The starting design is an antibody Fv set against the 50S ribosomal protein L30e from Candidatus Thermoplasmatota. All structures and outcomes here come from computer prediction, and none has been tested experimentally.

Target: MEEQELLRELRRAAESGRITIGLRTTRKALKRGELRLIIAASNCPDEELISKEEIEGVKVIRVSRRNTDLGAFIGKPFPVSVVGIVDPGNSKILQVAGVS

Starting design: VH: EVQLVESGAEVKKPGASVKVSCKASGYTGIELAFHWVRQAPGQRLEWMGWISTVTGIIKYSQKFQDRVTITRDTSASTAYMELSSLRSEDTAIYYCARQVASSGPGYYGGDDVRMEYWGQGTLVTVSS VL: QSALTQPASVSGSPGQSITISCTGTSSNIGYDDYVSWFQQHPGKAPKLMLYDVSKRSSGVSSRFSGSKSGNTASLTISGLQAEDEADYYCSSEDEDARYVFGGGTKLTVL

Folding the sequences together gives this model.
């Protein structure tokens, strides 16, 4: 898996699809069975998200970007530790992440 | 046009099992789950559980969790609900409902999720 | 999971407004804004009227409105019409992503 391609497709998903941002919202959507993929910043404070490759049936990918970089990448002026994919939109993020 | 078509009415003896199907067609928006909801004659709606069409994760009502099994056939856009060890009080109409969210770009805050589409209901009668 | 509490019946005359209450707990109604209202005519499946407390489903008249305060949600129907006569159910998602319905309210239009 190429991280640069994943992050490029994440940007497309943010623009054309529906994503969660932040730990609280992402955990809520996870509990509701709404997420297709979770992407965590390298310094995500949630120990379960940084230690597992899958949680409650949802794949978790930890990227090398810190939360400040991830936030900036998706157009937010604040740090973002985790992003969840609800609708990939026009992106290929699920294919790139290996989600079937 | 979104449609949910349920299997036909069933008559069962106490102690038997019943399996009701719900086939979805006519996609619109973001499809998240199938719910199963039953209604005994003259009684309130009772939620039985949902299965995620995204991950396959299942959440059951605590009341029914020991007797209900919810499954899905992804290739046929169909969900199933099986209720075992039937009793006379299980006589009810069994509905499926399709949980959806609005499509379109934006950040998801957990809103716009709703049970928009309902099947016609399947009458299950349990009698000796 | 306990049913949400609704009045058993409510009545009103054509043109009047009525309100149906739905009371739960801090773990369901009070947890978040995941409250829905369904209309059910005899022999028919439930129809979604409102979701997220106050958002109308597509094609639902603006005569239907909703609100929430604490652990109690309310459905208000203004300008009552004969076709509004039906059973009304509230529902809520709780903090564990389980759902619960209210006991139902029979609305009679006199």
């Amino acid at each position: 898996m190429e991280e640069q391609e994943l992050l490029r497709e994440l940007r497309r998903a943010a623009e054309s699809g529906r994503i969660t941002i932040g730990l609280r919202t992402t955990r809520k959507a996870l509990k509701r069975g709404e997420l297709r993929l979770i992407i965590a910043a390298s310094n995500c404070p949630d120990e379960e998200l940084i230690s597992k490759e899958e949680i409650e049936g949802v794949k978790v990918i930890r990227v090398s970007r810190r939360n400040t970089d991830l936030g900036a990448f998706i157009g937010k002026p604040f740090p973002v530790s985790v992003v969840g994919i609800v609708d990939p939109g026009n992106s290929k993020i699920l294919q790139v992440a290996g989600v079937s | 046009e979104v449609q949910l078509v349920e299997s036909g009415a069933e008559v069962k003896k106490p102690g038997a099992s019943v399996k009701v199907s719900c086939k979805a067609s006519g996609y619109t928006g973001i499809e998240l789950a199938f719910h199963w909801v039953r209604q005994a004659p003259g009684q309130r709606l009772e939620w039985m559980g949902w299965i995620s069409t995204v991950t396959g994760i299942i959440k059951y009502s605590q009341k029914f969790q020991d007797r209900v099994t919810i499954t899905r056939d992804t290739s046929a856009s169909t969900a199933y609900m099986e209720l075992s060890s039937l009793r006379s009080e299980d006589t009810a109409i069994y509905y499926c409902a399709r949980q959806v969210a609005s499509s379109g770009p934006g950040y998801y805050g957990g809103d716009d999720v709703r049970m928009e589409y309902w099947g016609q209901g399947t009458l299950v009668t349990v009698s000796s | 999971q306990s049913a949400l509490t609704q009045p058993a019946s409510v009545s009103g005359s054509p043109g009047q407004s009525i309100t149906i209450s739905c009371t739960g707990t801090s773990s369901n109604i009070g947890y978040d804004d995941y409250v829905s209202w369904f209309q059910q005519h005899p022999g028919k499946a439930p129809k979604l009227m409102l979701y997220d407390v106050s958002k109308r489903s597509s094609g639902v008249s603006s005569r239907f409105s909703g609100s929430k305060s604490g652990n109690t949600a309310s459905l208000t129907i203004s300008g009552l019409q004969a076709e509004d006569e039906a059973d009304y159910y509230c529902s809520s998602e709780d903090e564990d992503a389980r759902y619960v319905f209210g006991g139902g309210t029979k609305l009679t239009v006199l």

Numbering is sequential along each chain. Heavy CDR3 runs beside the target strand from Arg18 to Ile21, with heavy Tyr108 hydrogen-bonded to the Ile19 main chain. Heavy CDR2 covers the target loop around Gly33, while the light chain meets a helix bearing the target's Lys28, Lys31 and Arg32. Each mutant is compared with the parent sequence, the best design up to that point.

## Light 32 and 97

The first mutant changes light aspartate 32 to tryptophan and light alanine 97 to tryptophan. Asp32 forms a salt bridge with target Lys28, and Ala97 rests against target Lys31 and Arg32. Following these replacements, the predicted complex is far less stable, and the Fv cannot be placed reliably. Losing the charge pair or crowding the helix could each be responsible.

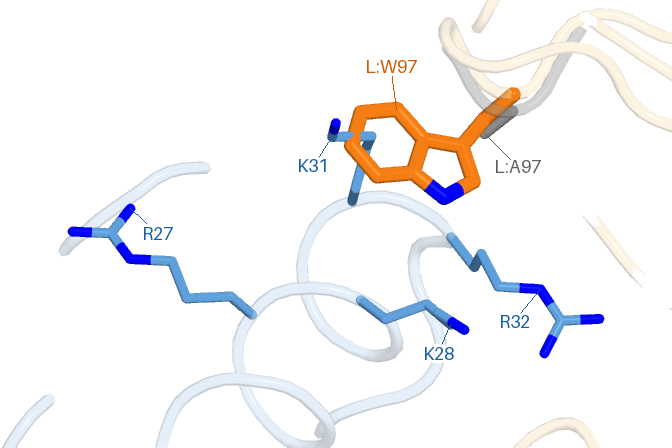
Light alanine 97 to tryptophan, overlaid on the parent's pose near target Lys28, Lys31 and Arg32, with the old side chain gray, the new one orange and the target blue. Here and below, any dashes link polar atoms that lie close in one sampled model; the text follows the consensus of the predictions, so the two can differ.

## Heavy 55 and light 34

Next come heavy threonine 55 to tryptophan and light tyrosine 34 to leucine. Thr55 grazes target Leu35 and Val58, while Tyr34 lies against target Lys28 and Arg32. This mutant shows much poorer predicted binding, with no dependable orientation. The indole may be too large, or leucine may cover those long basic side chains less well than a ring.

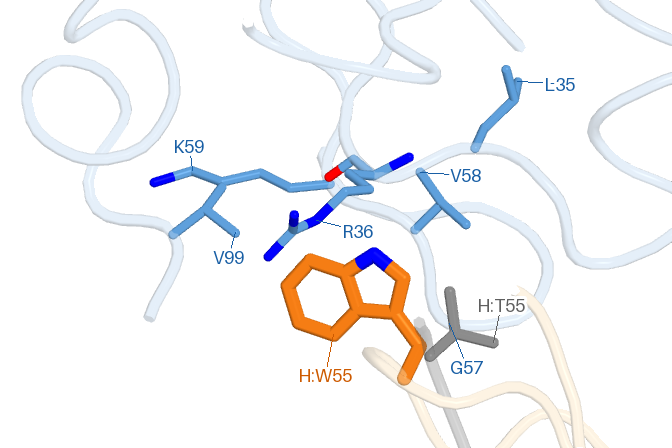
Heavy threonine 55 to tryptophan, with target Leu35, Arg36 and Val58.

## Heavy 30 and 32

Here the replacements are heavy isoleucine 30 to serine and heavy leucine 32 to tyrosine. The original residues touch target Asp87 and Glu34, respectively. In this binder, the pair is predicted to impair binding severely. The pose becomes uncertain, perhaps because tyrosine crowds Glu34, though the two effects cannot be separated.

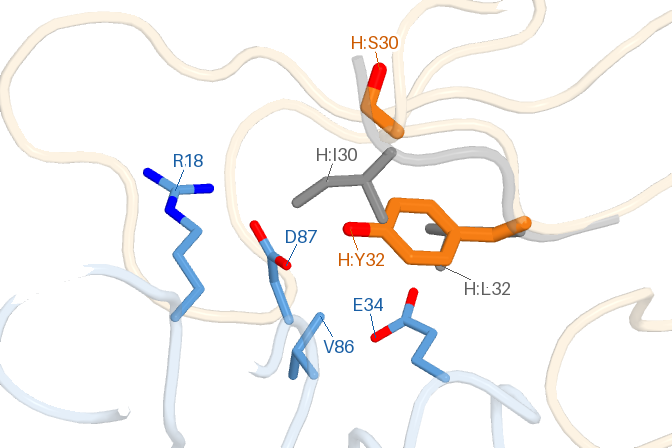
Heavy isoleucine 30 to serine and leucine 32 to tyrosine, overlaid on the parent's pose near target Glu34 and Asp87.

## Heavy 30

Heavy isoleucine 30 to threonine, made alone, shortens the side chain touching target Asp87. The modelled interaction is essentially unaffected, and the parent stays. Thr30 makes no lasting contact, which suggests that touching Asp87 matters little. Elsewhere, light Asp96 gains a salt bridge to target Lys31 as heavy Asp112 loses one to target Arg18.

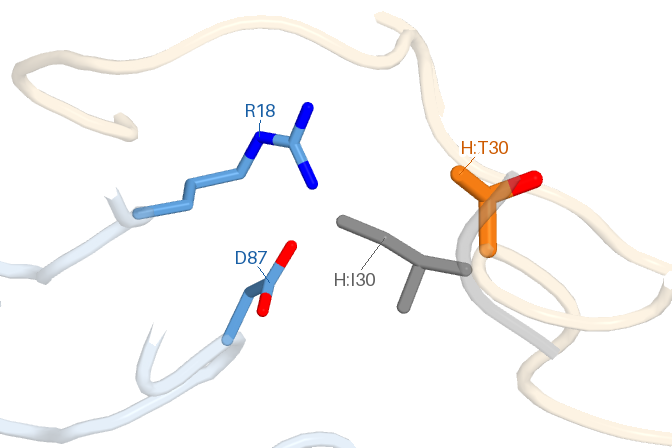
Heavy isoleucine 30 to threonine, with target Arg18 and Asp87.

## Heavy 52 and 104

This mutant combines heavy serine 52 to aspartate with heavy glycine 104 to tyrosine. Ser52 hydrogen-bonds to the backbone of target Gly33, and Gly104 skims target Gly17 and Arg18. The pair is predicted to weaken binding greatly, leaving no trustworthy pose. Aspartate cannot donate a hydrogen bond as serine does, and tyrosine may distort CDR3, so either could be the cause.

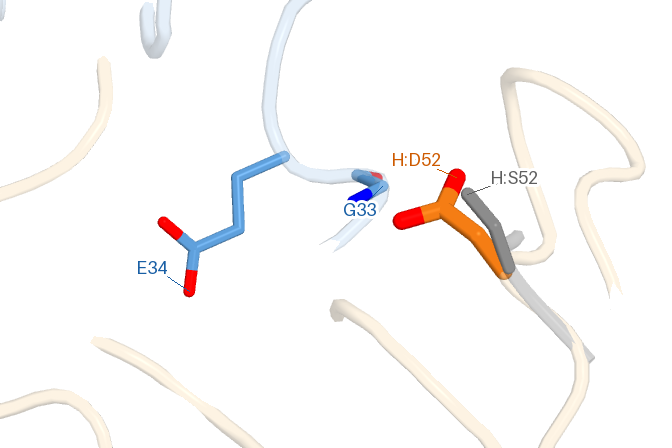
Heavy serine 52 to aspartate, overlaid on the parent's pose near target Gly33 and Glu34.

## Heavy 54

Heavy valine 54 to isoleucine adds one carbon to a residue lying against target Arg36. Predicted affinity rises, and this mutant becomes the parent sequence. Ile54 keeps Arg36 and also reaches target Glu34. It probably fills spare room along the aliphatic stems of these charged residues while preserving valine's branched shape.

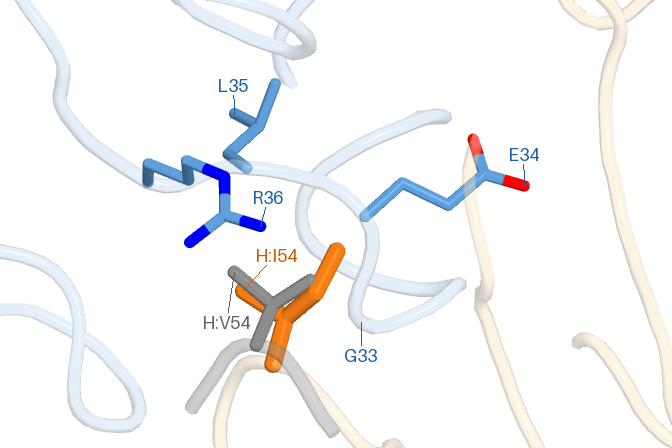
Heavy valine 54 to isoleucine, with target Glu34, Leu35 and Arg36.

## Heavy 52 and 105

Now heavy serine 52 to threonine accompanies heavy proline 105 to glutamate. Ser52 is bonded to target Gly33, and Pro105 rests on target Ser16. With these replacements, the computed complex is much less stable and has no well-defined arrangement. Threonine keeps the hydroxyl, but its methyl may not fit, or CDR3 may need proline's rigidity.

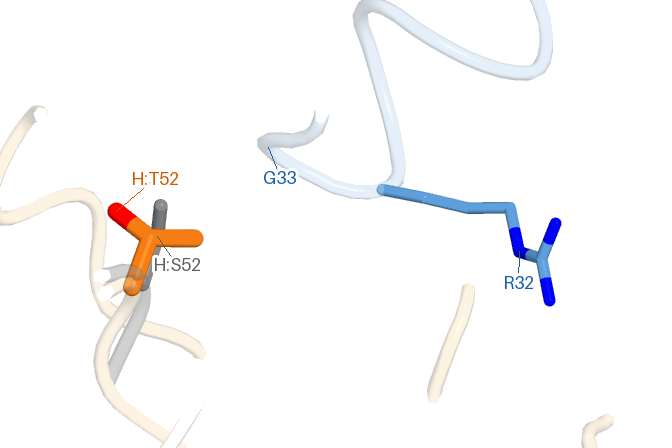
Heavy serine 52 to threonine, overlaid on the parent's pose near target Arg32 and Gly33.

## Heavy 30 and light 93

Heavy isoleucine 30 to threonine returns, this time with light glutamate 93 to phenylalanine. Ile30 touches target Asp87, and Glu93 forms a salt bridge with target Arg32. The mutant shows far poorer predicted binding and cannot be positioned with confidence. Since Thr30 is tolerated in the starting design, the likelier cause is phenylalanine depriving Arg32 of its acidic partner.

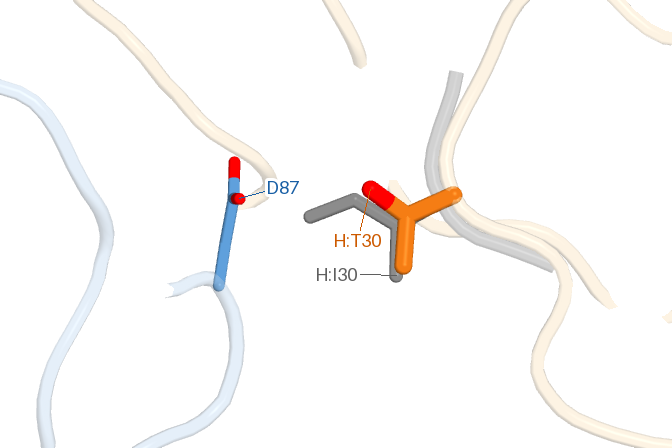
Heavy isoleucine 30 to threonine, overlaid on the parent's pose near target Asp87.

## Heavy 107 and light 32

The next pair is heavy tyrosine 107 to glycine and light aspartate 32 to serine. Tyr107 lies against target Ile21 and Lys76, hydrogen-bonding to the latter, while Asp32 pairs with target Lys28. Together the replacements are expected to impair binding badly, and no reliable pose emerges. Removing both a large ring and a charge probably strips support from separate patches.

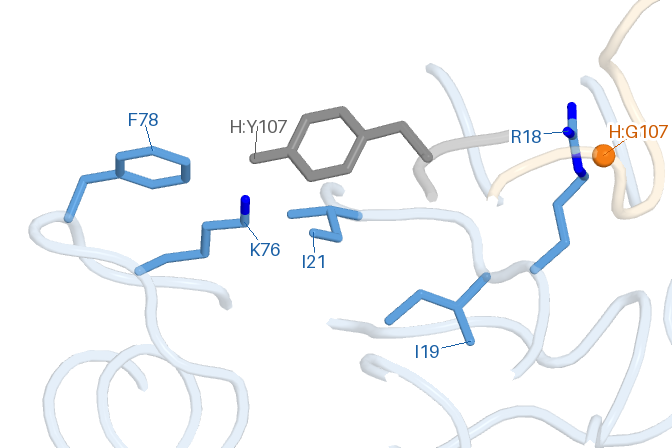
Heavy tyrosine 107 to glycine, overlaid on the parent's pose near target Ile19, Ile21 and Lys76.

## Heavy 30 and light 97

This mutant carries heavy isoleucine 30 to asparagine and light alanine 97 to glutamate. Ile30 contacts target Asp87, and Ala97 sits against target Lys31 and Arg32. The predicted interaction suffers greatly, and the placement is doubtful. Glutamate suits those basic residues in charge, but like tryptophan it may need more room than alanine's site offers. Neither replacement at 97 is tested alone.

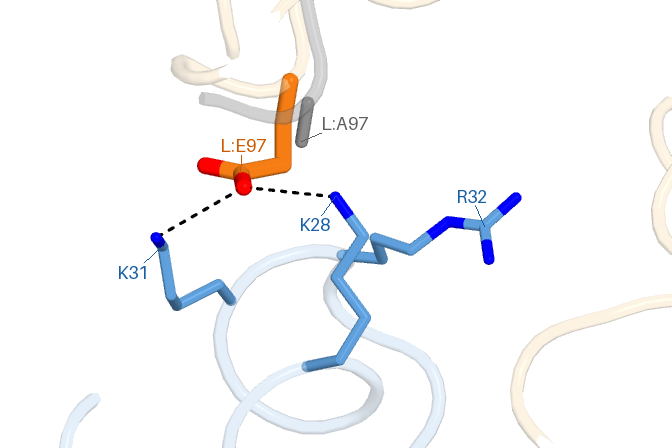
Light alanine 97 to glutamate, with target Lys28, Lys31 and Arg32.

## Heavy 55

Heavy threonine 55 to histidine is made by itself. In this parent, Thr55 lightly brushes target Gly33, Leu35, Glu56 and Val58. The replacement is predicted to weaken binding sharply, with no convincing pose. A rigid ring probably fits poorly here, as may also be true of tryptophan, so light contact need not mean spare space.

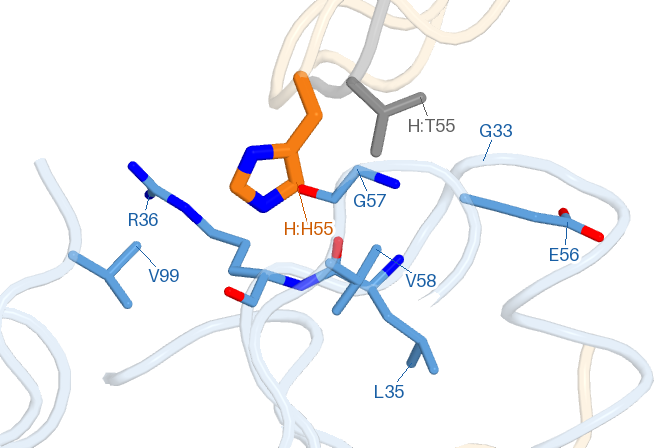
Heavy threonine 55 to histidine, with target Gly33, Leu35, Glu56 and Val58.

## Heavy 55 and 101

Here heavy threonine 55 to asparagine joins heavy alanine 101 to leucine. Thr55 only brushes the target around Gly33 and Leu35, and Ala101 has no consistent contact. Predicted affinity rises substantially, and both replacements enter the parent sequence.

Asn55 settles against target Gly33 and hydrogen-bonds to the Leu35 backbone, while Leu101 lies along target Arg18. Heavy Trp50 gains contact with Gly33, heavy Ile54 with Leu35, and heavy Ser102 bonds through its backbone to Arg18. Heavy Leu32 meanwhile leaves target Glu34, and heavy Tyr108 leaves Arg18. A compact amide may fit where rings do not, and leucine may shelter the arginine's stem, but the credit cannot be divided.

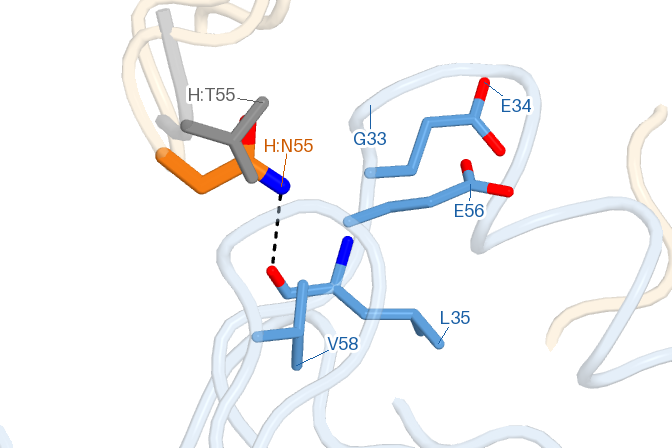
Heavy threonine 55 to asparagine, with target Gly33, Leu35 and Val58.

## Heavy 57 and 109

The replacements now are heavy isoleucine 57 to leucine and heavy glycine 109 to threonine. Ile57 touches target Glu56, and Gly109 grazes target Thr25. Following this change, the modelled complex is more stable, and both are carried forward. Leu57 rests on target Gly33 instead, while Thr109 still only skims Thr25. Leucine may fit the loop better, or threonine may stiffen CDR3; the contacts do not decide it.

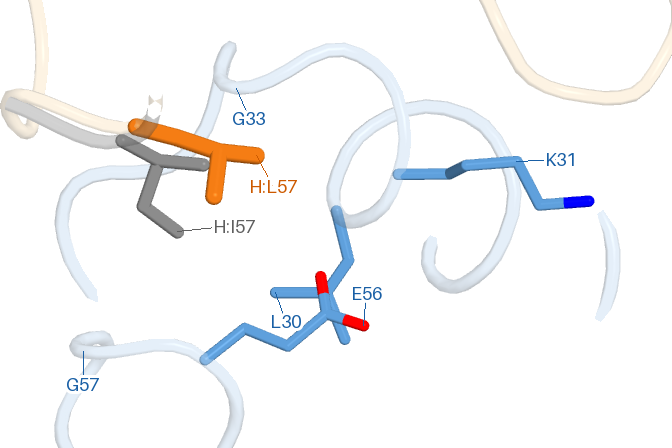
Heavy isoleucine 57 to leucine, with target Lys31, Gly33 and Glu56.

## Heavy 107

Heavy tyrosine 107 to phenylalanine removes the hydroxyl from a ring now lying against target Ile19, Ile21 and Lys76. The mutant shows essentially unchanged predicted binding, so the parent is kept. Phe107 retains the same neighbors, suggesting that this largely hydrophobic patch has little use for the hydroxyl.

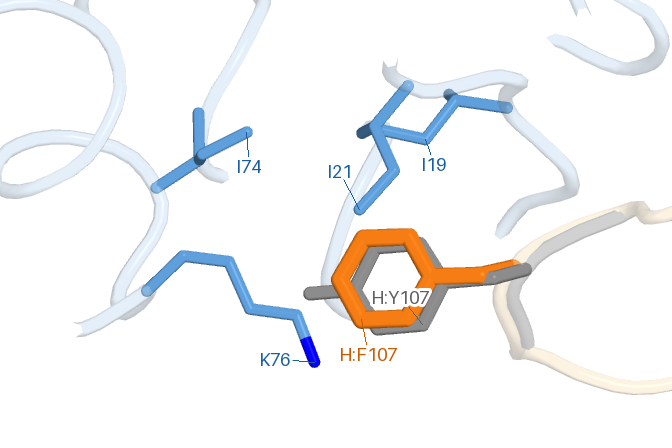
Heavy tyrosine 107 to phenylalanine, with target Ile19, Ile21 and Lys76.

## Heavy 53 and 113

This mutant pairs heavy threonine 53 to serine with heavy valine 113 to alanine. Thr53 grazes target Arg36, and Val113 grazes target Arg32 and Glu34. The pair has little effect on computed binding and is not retained. Ser53 still brushes Arg36, Ala113 brushes only Arg32, and heavy Trp50 loses target Gly33. The trimmed groups appear to be peripheral.

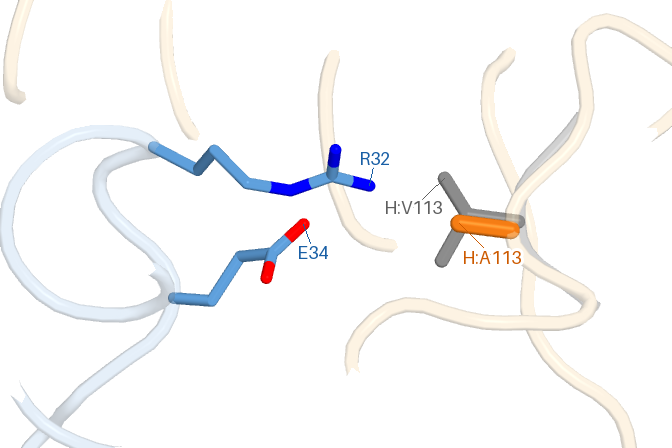
Heavy valine 113 to alanine, with target Arg32 and Glu34.

## What the target asks of a binder

The best design carries heavy Ile54, Asn55, Leu57, Leu101 and Thr109. It is predicted to bind far better than the starting design, with a confidently modelled interface.

Final design: VH: EVQLVESGAEVKKPGASVKVSCKASGYTGIELAFHWVRQAPGQRLEWMGWISTINGLIKYSQKFQDRVTITRDTSASTAYMELSSLRSEDTAIYYCARQVLSSGPGYYTGDDVRMEYWGQGTLVTVSS VL: QSALTQPASVSGSPGQSITISCTGTSSNIGYDDYVSWFQQHPGKAPKLMLYDVSKRSSGVSSRFSGSKSGNTASLTISGLQAEDEADYYCSSEDEDARYVFGGGTKLTVL

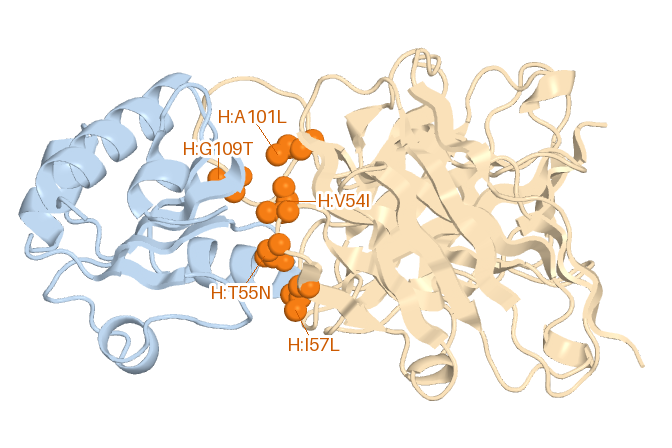
The final complex, with the target pale blue, the binder pale orange and the side chains that differ from the start as orange spheres.

The predictions favor a close fit around the target's loop from Gly33 to Leu35. Heavy Ser52 and Asn55 supply small polar groups for its backbone, flanked by the hydrophobic Trp50, Ile54 and Leu57. Along the target's strand, they favor main-chain pairing by heavy Gly106 and Tyr108, an aliphatic residue at heavy 101 beside Arg18, and either tyrosine or phenylalanine at heavy 107 over Ile19 and Ile21.

On the basic helix, the favored arrangement keeps light Asp32 and Glu93 opposite target Lys28 and Arg32, with light Tyr34 alongside and a small residue at light 97. These preferences are less certain, since they come from paired replacements. The predictions argue against rings at heavy 55 and, more tentatively, against altering heavy Ser52, enlarging light Ala97 or removing those acidic partners.